# Redesigning a minibinder against a DinB superfamily protein

The target was a DinB superfamily protein from Gemmatimonadota.

Target sequence: MHRSSQDHNQRELRALSREIQAYPSDEALWQVVPGATNAGGTLALHLAGNIQHYIGAKLGGSNYKRDRPAEFARRGVSRSEVVAEVTKAMAAVEATLLVLSTEQLEADFPEAVGGRIIRTDEFLVHLATHLAWHLGQMDYHRRAVTGEPGKIGAVPVTELSTARPA

Starting binder: MTIDEIIEKAKEKYAEYEASRAANGPDSEESKKLRKEFDALAEELREKMEEYLAEEGFDAEISEDLLYNIIFNIGKEKYLALYREQNQ

In silico complex, binder last:
Amino acid sequence: MHRSSQDHNQRELRALSREIQAYPSDEALWQVVPGATNAGGTLALHLAGNIQHYIGAKLGGSNYKRDRPAEFARRGVSRSEVVAEVTKAMAAVEATLLVLSTEQLEADFPEAVGGRIIRTDEFLVHLATHLAWHLGQMDYHRRAVTGEPGKIGAVPVTELSTARPA
Amino acid sequence: MTIDEIIEKAKEKYAEYEASRAANGPDSEESKKLRKEFDALAEELREKMEEYLAEEGFDAEISEDLLYNIIFNIGKEKYLALYREQNQ
Repeated sequence: MHRSSQDHNQRELRALSREIQAYPSDEALWQVVPGATNAGGTLALHLAGNIQHYIGAKLGGSNYKRDRPAEFARRGVSRSEVVAEVTKAMAAVEATLLVLSTEQLEADFPEAVGGRIIRTDEFLVHLATHLAWHLGQMDYHRRAVTGEPGKIGAVPVTELSTARPA
Repeated sequence: MTIDEIIEKAKEKYAEYEASRAANGPDSEESKKLRKEFDALAEELREKMEEYLAEEGFDAEISEDLLYNIIFNIGKEKYLALYREQNQ
């Protein structure tokens, strides 16, 4: 389960990169849409910072220094720059997977989250579902911006590492 | 200060912090001071928002992410409208 959960964070980050690139322009990524709290760009920067912090820095030992307010304050960042930030998050996940032990996964996460102590393996599942949740929000933000029904799908089962023909 | 005044001051202070971070780095004394001032304004906003909600009969805890959304994205009025709808 725990290695599969780590792989799934990487799968969701690849989907995030595809979603960002599906926007028709840099401006569309930041367009205000009725009923949406955040534009797609804010969601993407938040997800990239979230993963670089929790997986990269706290589990993997990277020197990433999160600026959480910046994730909500920044505007007008190009699609290529936002994708570059997601790519850094993917690299952080990859580097962490190389050093992550079963002992770490079964231990408490090394930082309190929301004032709670949480077991690492459960928190990694939470991070993957948090990615998927915001990807769904981004997909509908993009549809609202373009007026088109959209064709970007969820992570397909064919990307799962244990998937094989029946 | 009113909630709206705190929001505006927090935005202004964060812009000052960003300028200092770009010029002096995040670990400079000026940048650290400005960041602490922003953090204090954000905490004051959280307290005032929670107090306002308590006066309306809600026992809300405002998360850090939500606090930054109030400051940078949706403001007081949109947040209160959303919160009331979810808790009706």

Every structure here, and every gain or loss in binding, was computed rather than measured.

## Design 1: Arg21→Met, Arg35→Met

Binder Arg21, in helix 1, and Arg35, in helix 2, both formed salt bridges with Asp67 in a target loop. Arg35 also rested against the target's Pro69.

The prediction for the two methionines was that binding fell sharply, so the starting design remained the current lead. No reliable bound structure emerged. Methionine is long but uncharged, and leaving the aspartate without either partner was a plausible cause.

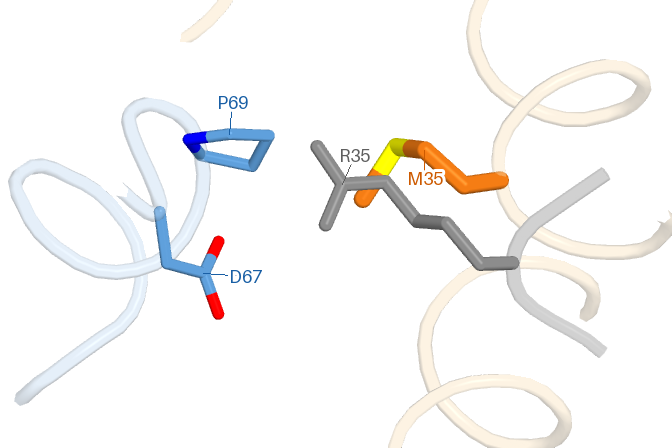
Arg35→Met near target Asp67 and Pro69, with the old side chain in gray, the new one in orange and target residues in blue. Here and below, any dashes link polar atoms that lie close in one sampled model; the text goes by what most predictions agree on, which may be fewer bonds.

## Design 2: Asp65→Leu

In binder helix 3, Asp65 paired with the target's Arg68 and lay against its Phe72.

Predicted binding after this substitution was far worse than the current lead's, and the binder's placement was uncertain. Leucine might suit an aromatic neighbor, but it probably could not make up for the lost salt bridge.

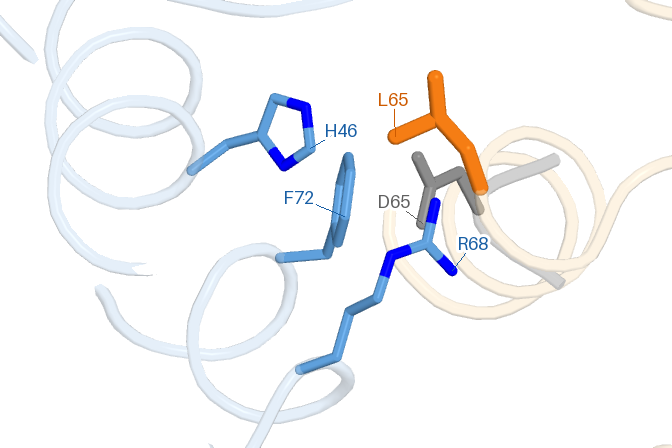
Asp65→Leu near target His46, Arg68 and Phe72.

## Design 3: Asp65→Glu

This substitution lengthened the acid beside target Arg68 and Phe72 by one carbon.

Modelled recognition of the target was poorer, and the variant was dropped. Glu65 kept both contacts, and binder Asn73 even gained a hydrogen bond to target Asn38. The contacts did not explain the decline, though the shorter acid may simply fit better.

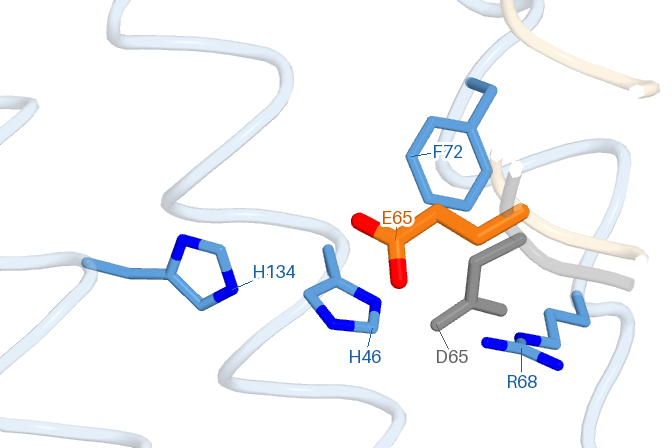
Asp65→Glu among target His46, Arg68, Phe72 and His134.

## Design 4: Tyr14→Phe, Phe72→Tyr, Asn73→His

Tyr14, in binder helix 1, covered target Pro69, Ala70 and Ala73 and hydrogen-bonded to Asp67 and the Ala70 backbone. In helix 3, the binder's Phe72 touched the target's Phe72 and Ala73. Its backbone hydrogen-bonded to target Arg75, as did binder Asn73.

The computed verdict was a steep drop in binding, with no dependable pose. One hydroxyl had been removed, another added and an amide replaced by a ring, so no single change could be blamed.

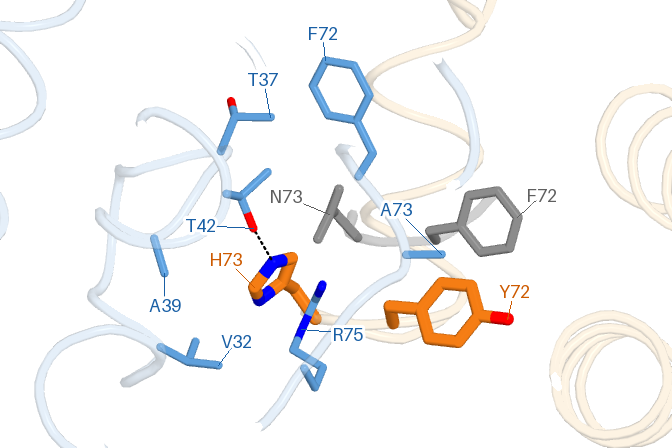
Asn73→His and Phe72→Tyr near target Thr37, Phe72, Ala73 and Arg75.

## Design 5: Arg35→Tyr, Tyr68→Arg

Binder Arg35 reached target Asp67 and Pro69, while Tyr68, in helix 3, lay across target Arg68, Pro69 and Phe72.

With their side chains exchanged, the binder was expected to bind far less well than the current lead and could not be placed reliably. The swap took a positive charge from the target's aspartate and put one near its arginine, and either move could have hurt.

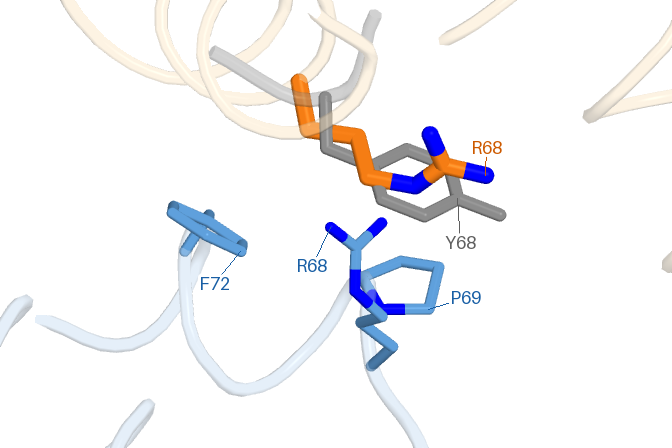
Tyr68→Arg beside target Arg68, Pro69 and Phe72.

## Design 6: Phe38→Tyr, Asn73→Met

Phe38, in binder helix 2, pressed against target Pro69, and binder Asn73 hydrogen-bonded to target Arg75.

In this variant, predicted recognition was much poorer, and the complex was poorly defined. A nonpolar contact had gained a hydroxyl and a polar one had lost its amide, but this design could not separate the effects.

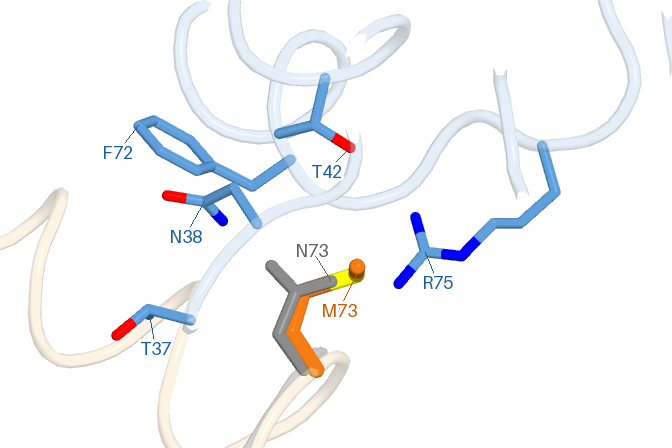
Asn73→Met, laid onto the earlier design's pose, near target Thr37, Asn38, Phe72 and Arg75.

## Design 7: Phe38→Tyr

Here the binder ring touching target Pro69 received its hydroxyl alone.

The prediction was that binding dropped steeply, again without a trustworthy pose. This substitution was therefore enough to account for the previous result. The site may be too snug or too nonpolar for an extra oxygen.

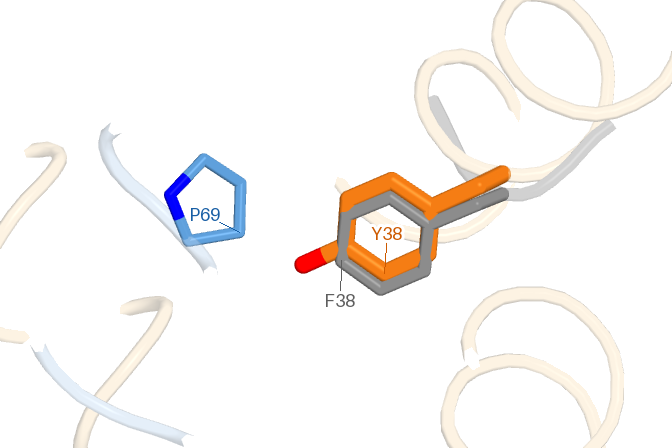
Phe38→Tyr next to target Pro69.

## Design 8: Ala10→Ser, Glu64→Asp

Binder Ala10, in helix 1, had no lasting target contact. Glu64, in helix 3, leaned on target Arg68 and formed a salt bridge with it.

Modelled binding was better than the current lead's, and this design took its place. Asp64 kept both interactions, while Ser10 stayed clear of the target. A shorter acid might hold the arginine with less flexibility, but neither substitution was tested alone.

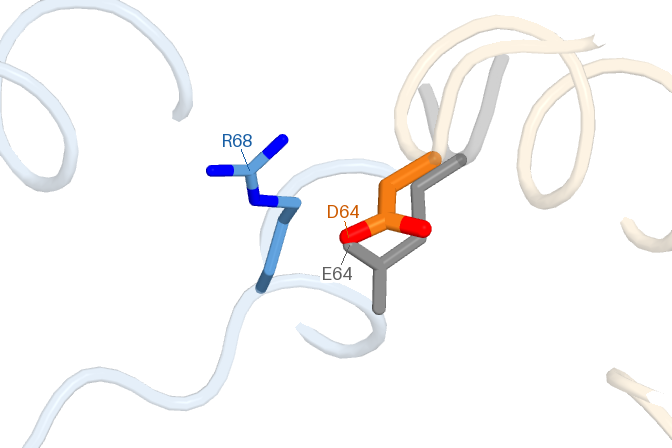
Glu64→Asp beside target Arg68.

## Design 9: Asn73→Ser

In the current lead, binder Asn73 hydrogen-bonded to target Arg75 and to the backbone of target Phe72.

Recognition was predicted to be intact but no better, so asparagine stayed. Ser73 lost the backbone bond and kept the one to Arg75, suggesting that a small polar side chain was sufficient.

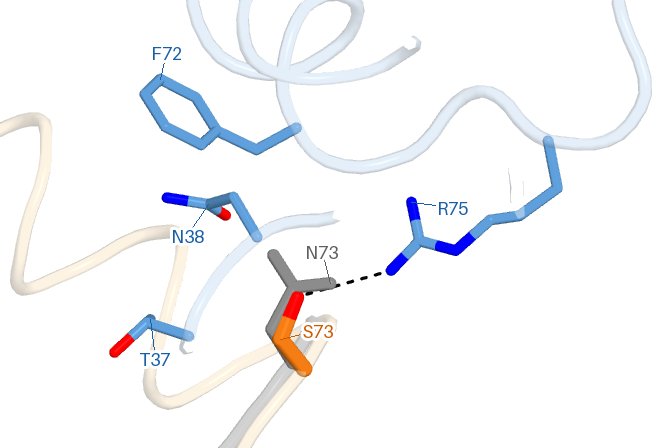
Asn73→Ser near target Thr37, Asn38, Phe72 and Arg75.

## Design 10: Arg21→Lys

Binder Arg21 supplied one of the salt bridges to target Asp67.

Binding came out flat in the prediction, and the current lead stood. Lys21 preserved the bridge, although binder Glu18 now sat near the like-charged Asp67. Either long, positive side chain seemed to serve.

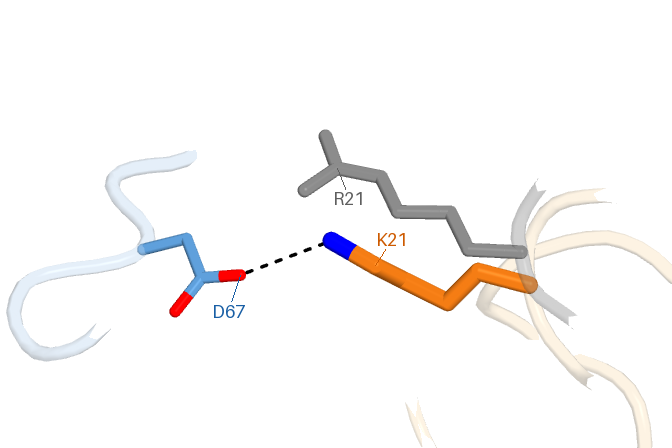
Arg21→Lys beside target Asp67.

## Design 11: Arg35→Thr

Binder Arg35 supplied the other salt bridge to target Asp67.

With threonine there, computed binding was far below the current lead's, and no convincing complex formed. Threonine is short, branched and neutral, so lost reach toward the target's Asp67 and Pro69 could have mattered as much as lost charge.

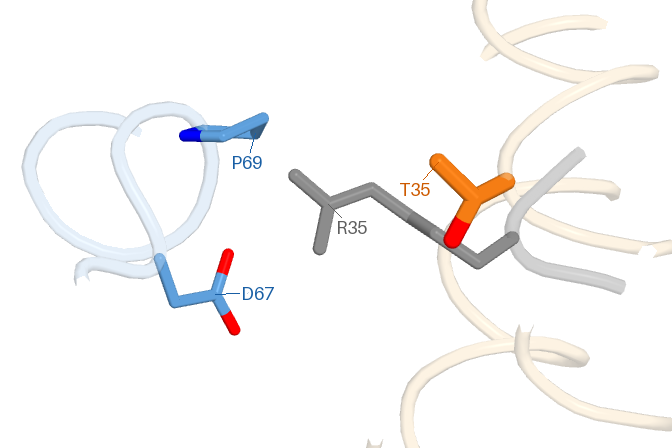
Arg35→Thr near target Asp67 and Pro69.

## Design 12: Phe38→Arg

This substitution replaced the binder ring against target Pro69 with a flexible, charged side chain.

Predicted recognition was much weaker, leaving the pose unresolved. Like the tyrosine result, this suggested that the proline was best met by a wholly nonpolar surface.

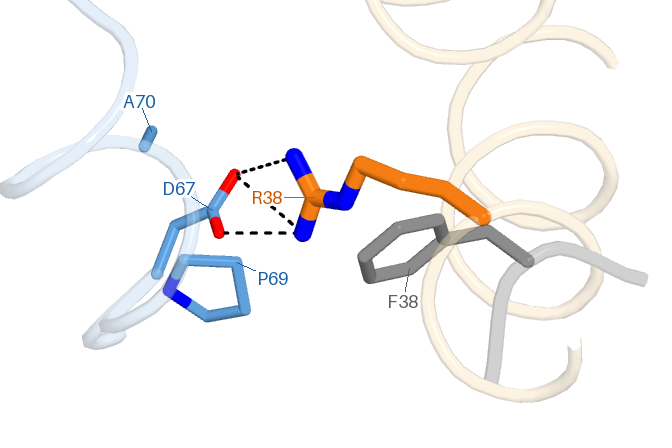
Phe38→Arg near target Asp67, Pro69 and Ala70.

## Design 13: Tyr17→Phe, Phe38→Ile, Tyr68→Arg

Binder Tyr17, in helix 1, only grazed target Asp67. Binder Phe38 and Tyr68 both met target Pro69, with Tyr68 extending to Arg68 and Phe72.

The forecast was a large loss of binding, with no clear docking position. Removing two rings from around the proline was a likely cause, though the individual effects were unknown.

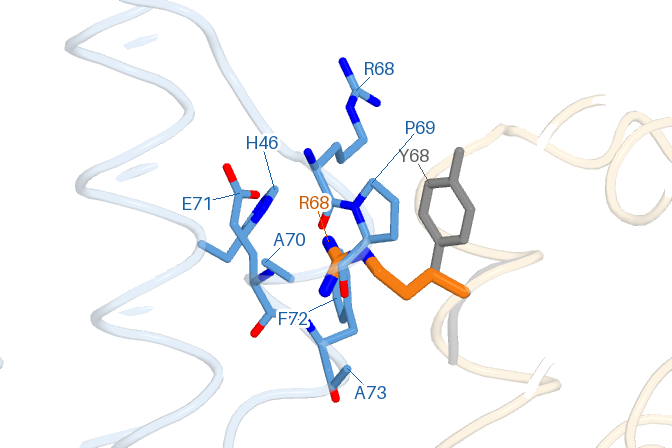
Tyr68→Arg, laid onto the earlier design's pose, near target Arg68, Pro69 and Phe72.

## Design 14: Asp65→Phe, Asn69→Leu, Asn73→Asp

All three positions lay in binder helix 3. Asp65 engaged target His46, Arg68 and Phe72. Asn69 touched target Thr37 and Phe72 and hydrogen-bonded to Asn38, while Asn73 bonded to target Arg75 and the Phe72 backbone.

This binder was predicted to bind far worse than the current lead, and its placement was doubtful. Losing Asp65 had been costly before, but the other changes may have contributed.

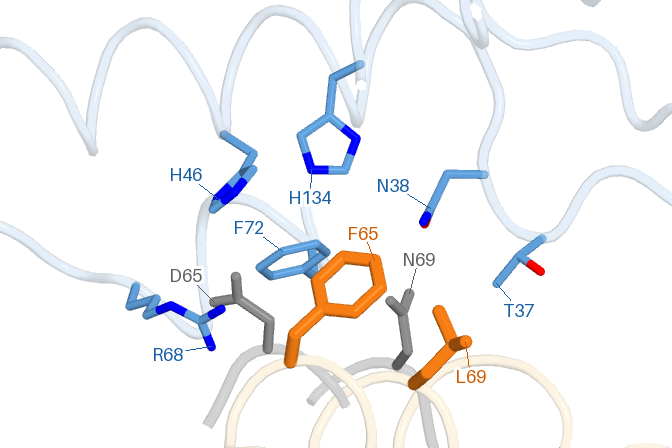
Asp65→Phe and Asn69→Leu near target Thr37, Asn38, His46, Arg68 and Phe72.

## Design 15: Ala54→Lys

Ala54, in binder helix 2, made no steady contact with the target.

Modelled recognition was essentially unchanged, and the lysine was not kept. It too stayed off the interface, which probably explained its tolerance. Binder Phe72 picked up a contact with target Pro69, to no evident benefit.

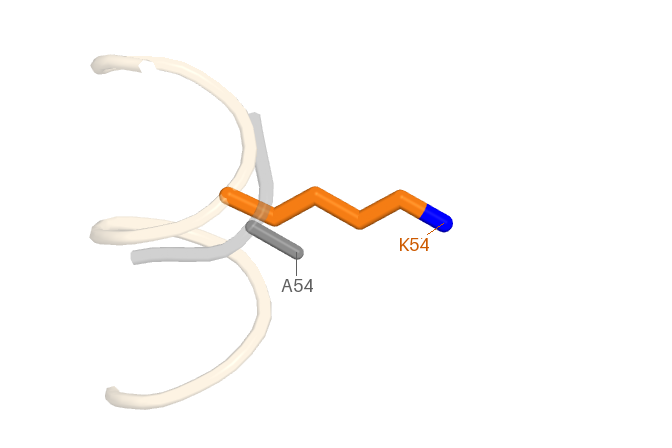
Ala54→Lys, with no target residue close enough to be drawn.

## Design 16: Lys36→Ala, Leu66→Asn, Tyr83→Val

These binder residues sat in helices 2, 3 and 4, respectively, and none touched the target consistently.

The prediction was that binding rose, making this the current lead. The replacements made no steady target contacts either, so the interface offered no explanation. Together they may have subtly adjusted the binder's helices.

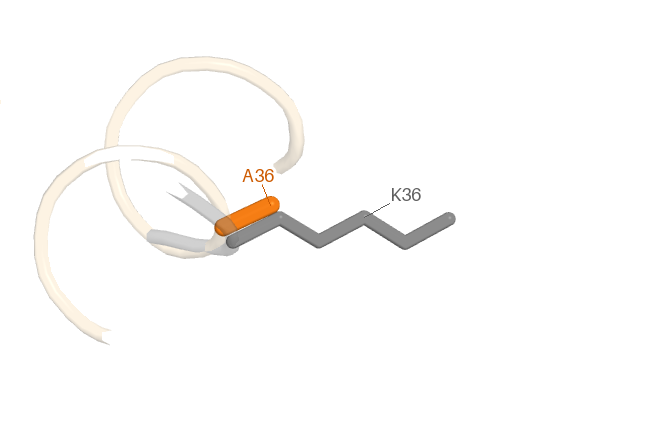
Lys36→Ala, with no target residue near enough to be drawn.

## Design 17: Tyr14→Arg, Phe38→Ile, Asp65→Ala

Binder Tyr14 covered target Pro69, Ala70 and Ala73 and bonded to Asp67. Binder Phe38 also met Pro69, while Asp65 contacted target Arg68 and Phe72.

Expected binding was much worse than the current lead's, and no credible pose was found. Two rings and a salt bridge had gone at once, any of which might have mattered.

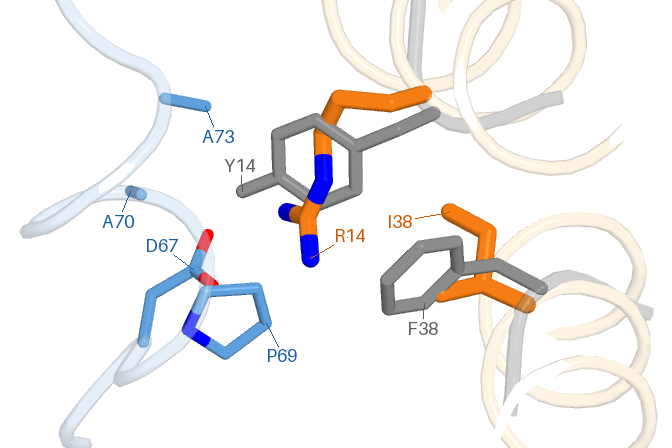
Tyr14→Arg and Phe38→Ile, laid onto the earlier design's pose, near target Asp67, Pro69, Ala70 and Ala73.

## Design 18: Tyr14→Phe

This substitution removed only the hydroxyl from binder Tyr14, which hydrogen-bonded to target Asp67 and the Ala70 backbone.

Predicted recognition was better, and the variant became the current lead. Phe14 gave up both bonds but still covered target Pro69, Ala70 and Ala73. Binder Arg21 gained closer contact with target Asp67 and a hydrogen bond to the Lys65 backbone. Meanwhile, binder Arg35 lost its salt bridge, Asp64 stopped leaning on target Arg68, and Glu18 approached the like-charged Asp67.

The ring, rather than its hydroxyl, appeared to be what this nonpolar patch needed. That cast suspicion on the other two substitutions in design 4, although the surrounding sequence had changed since then.

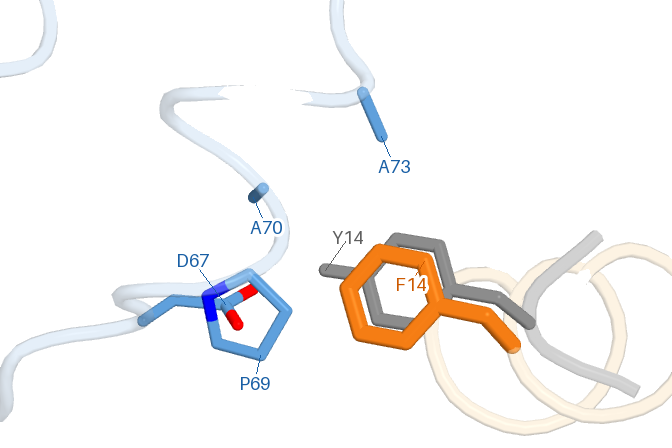
Tyr14→Phe near target Asp67, Pro69, Ala70 and Ala73.

## What the predictions favor

Design 18 was the best overall, with a confidently modelled interface and far better predicted binding than the start. It carried Ala10→Ser, Tyr14→Phe, Lys36→Ala, Glu64→Asp, Leu66→Asn and Tyr83→Val.

Final binder: MTIDEIIEKSKEKFAEYEASRAANGPDSEESKKLRAEFDALAEELREKMEEYLAEEGFDAEISDDNLYNIIFNIGKEKYLALVREQNQ

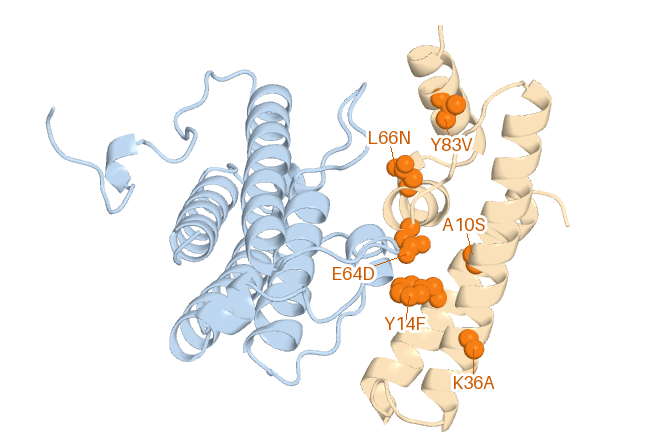
The final complex, with the target in pale blue, the binder in pale orange and side chains that differ from the start as orange spheres.

The predictions favored aromatic rings at binder positions 14, 38, 68 and 72, gathered around the target's Pro69, Ala70, Phe72 and Ala73. Phenylalanine was preferred over tyrosine at 14 and 38. Tyr68 and Phe72 were changed only in combinations, so the case for them was less direct.

Charged and polar residues framed this patch. Binder position 21 accepted arginine or lysine opposite target Asp67, and position 65 favored aspartate opposite target Arg68. Arg35 was worth keeping, even though it finally touched only target Pro69. Position 73 took asparagine or serine toward target Arg75. In the final model, binder Asn69 also met target Thr37 and Asn38, and Asp27 paired with target Lys65.

The changes to avoid, by these predictions, were polar or charged replacements for binder Phe38, a longer or uncharged side chain at 65, and trading Arg35 for a short, neutral residue.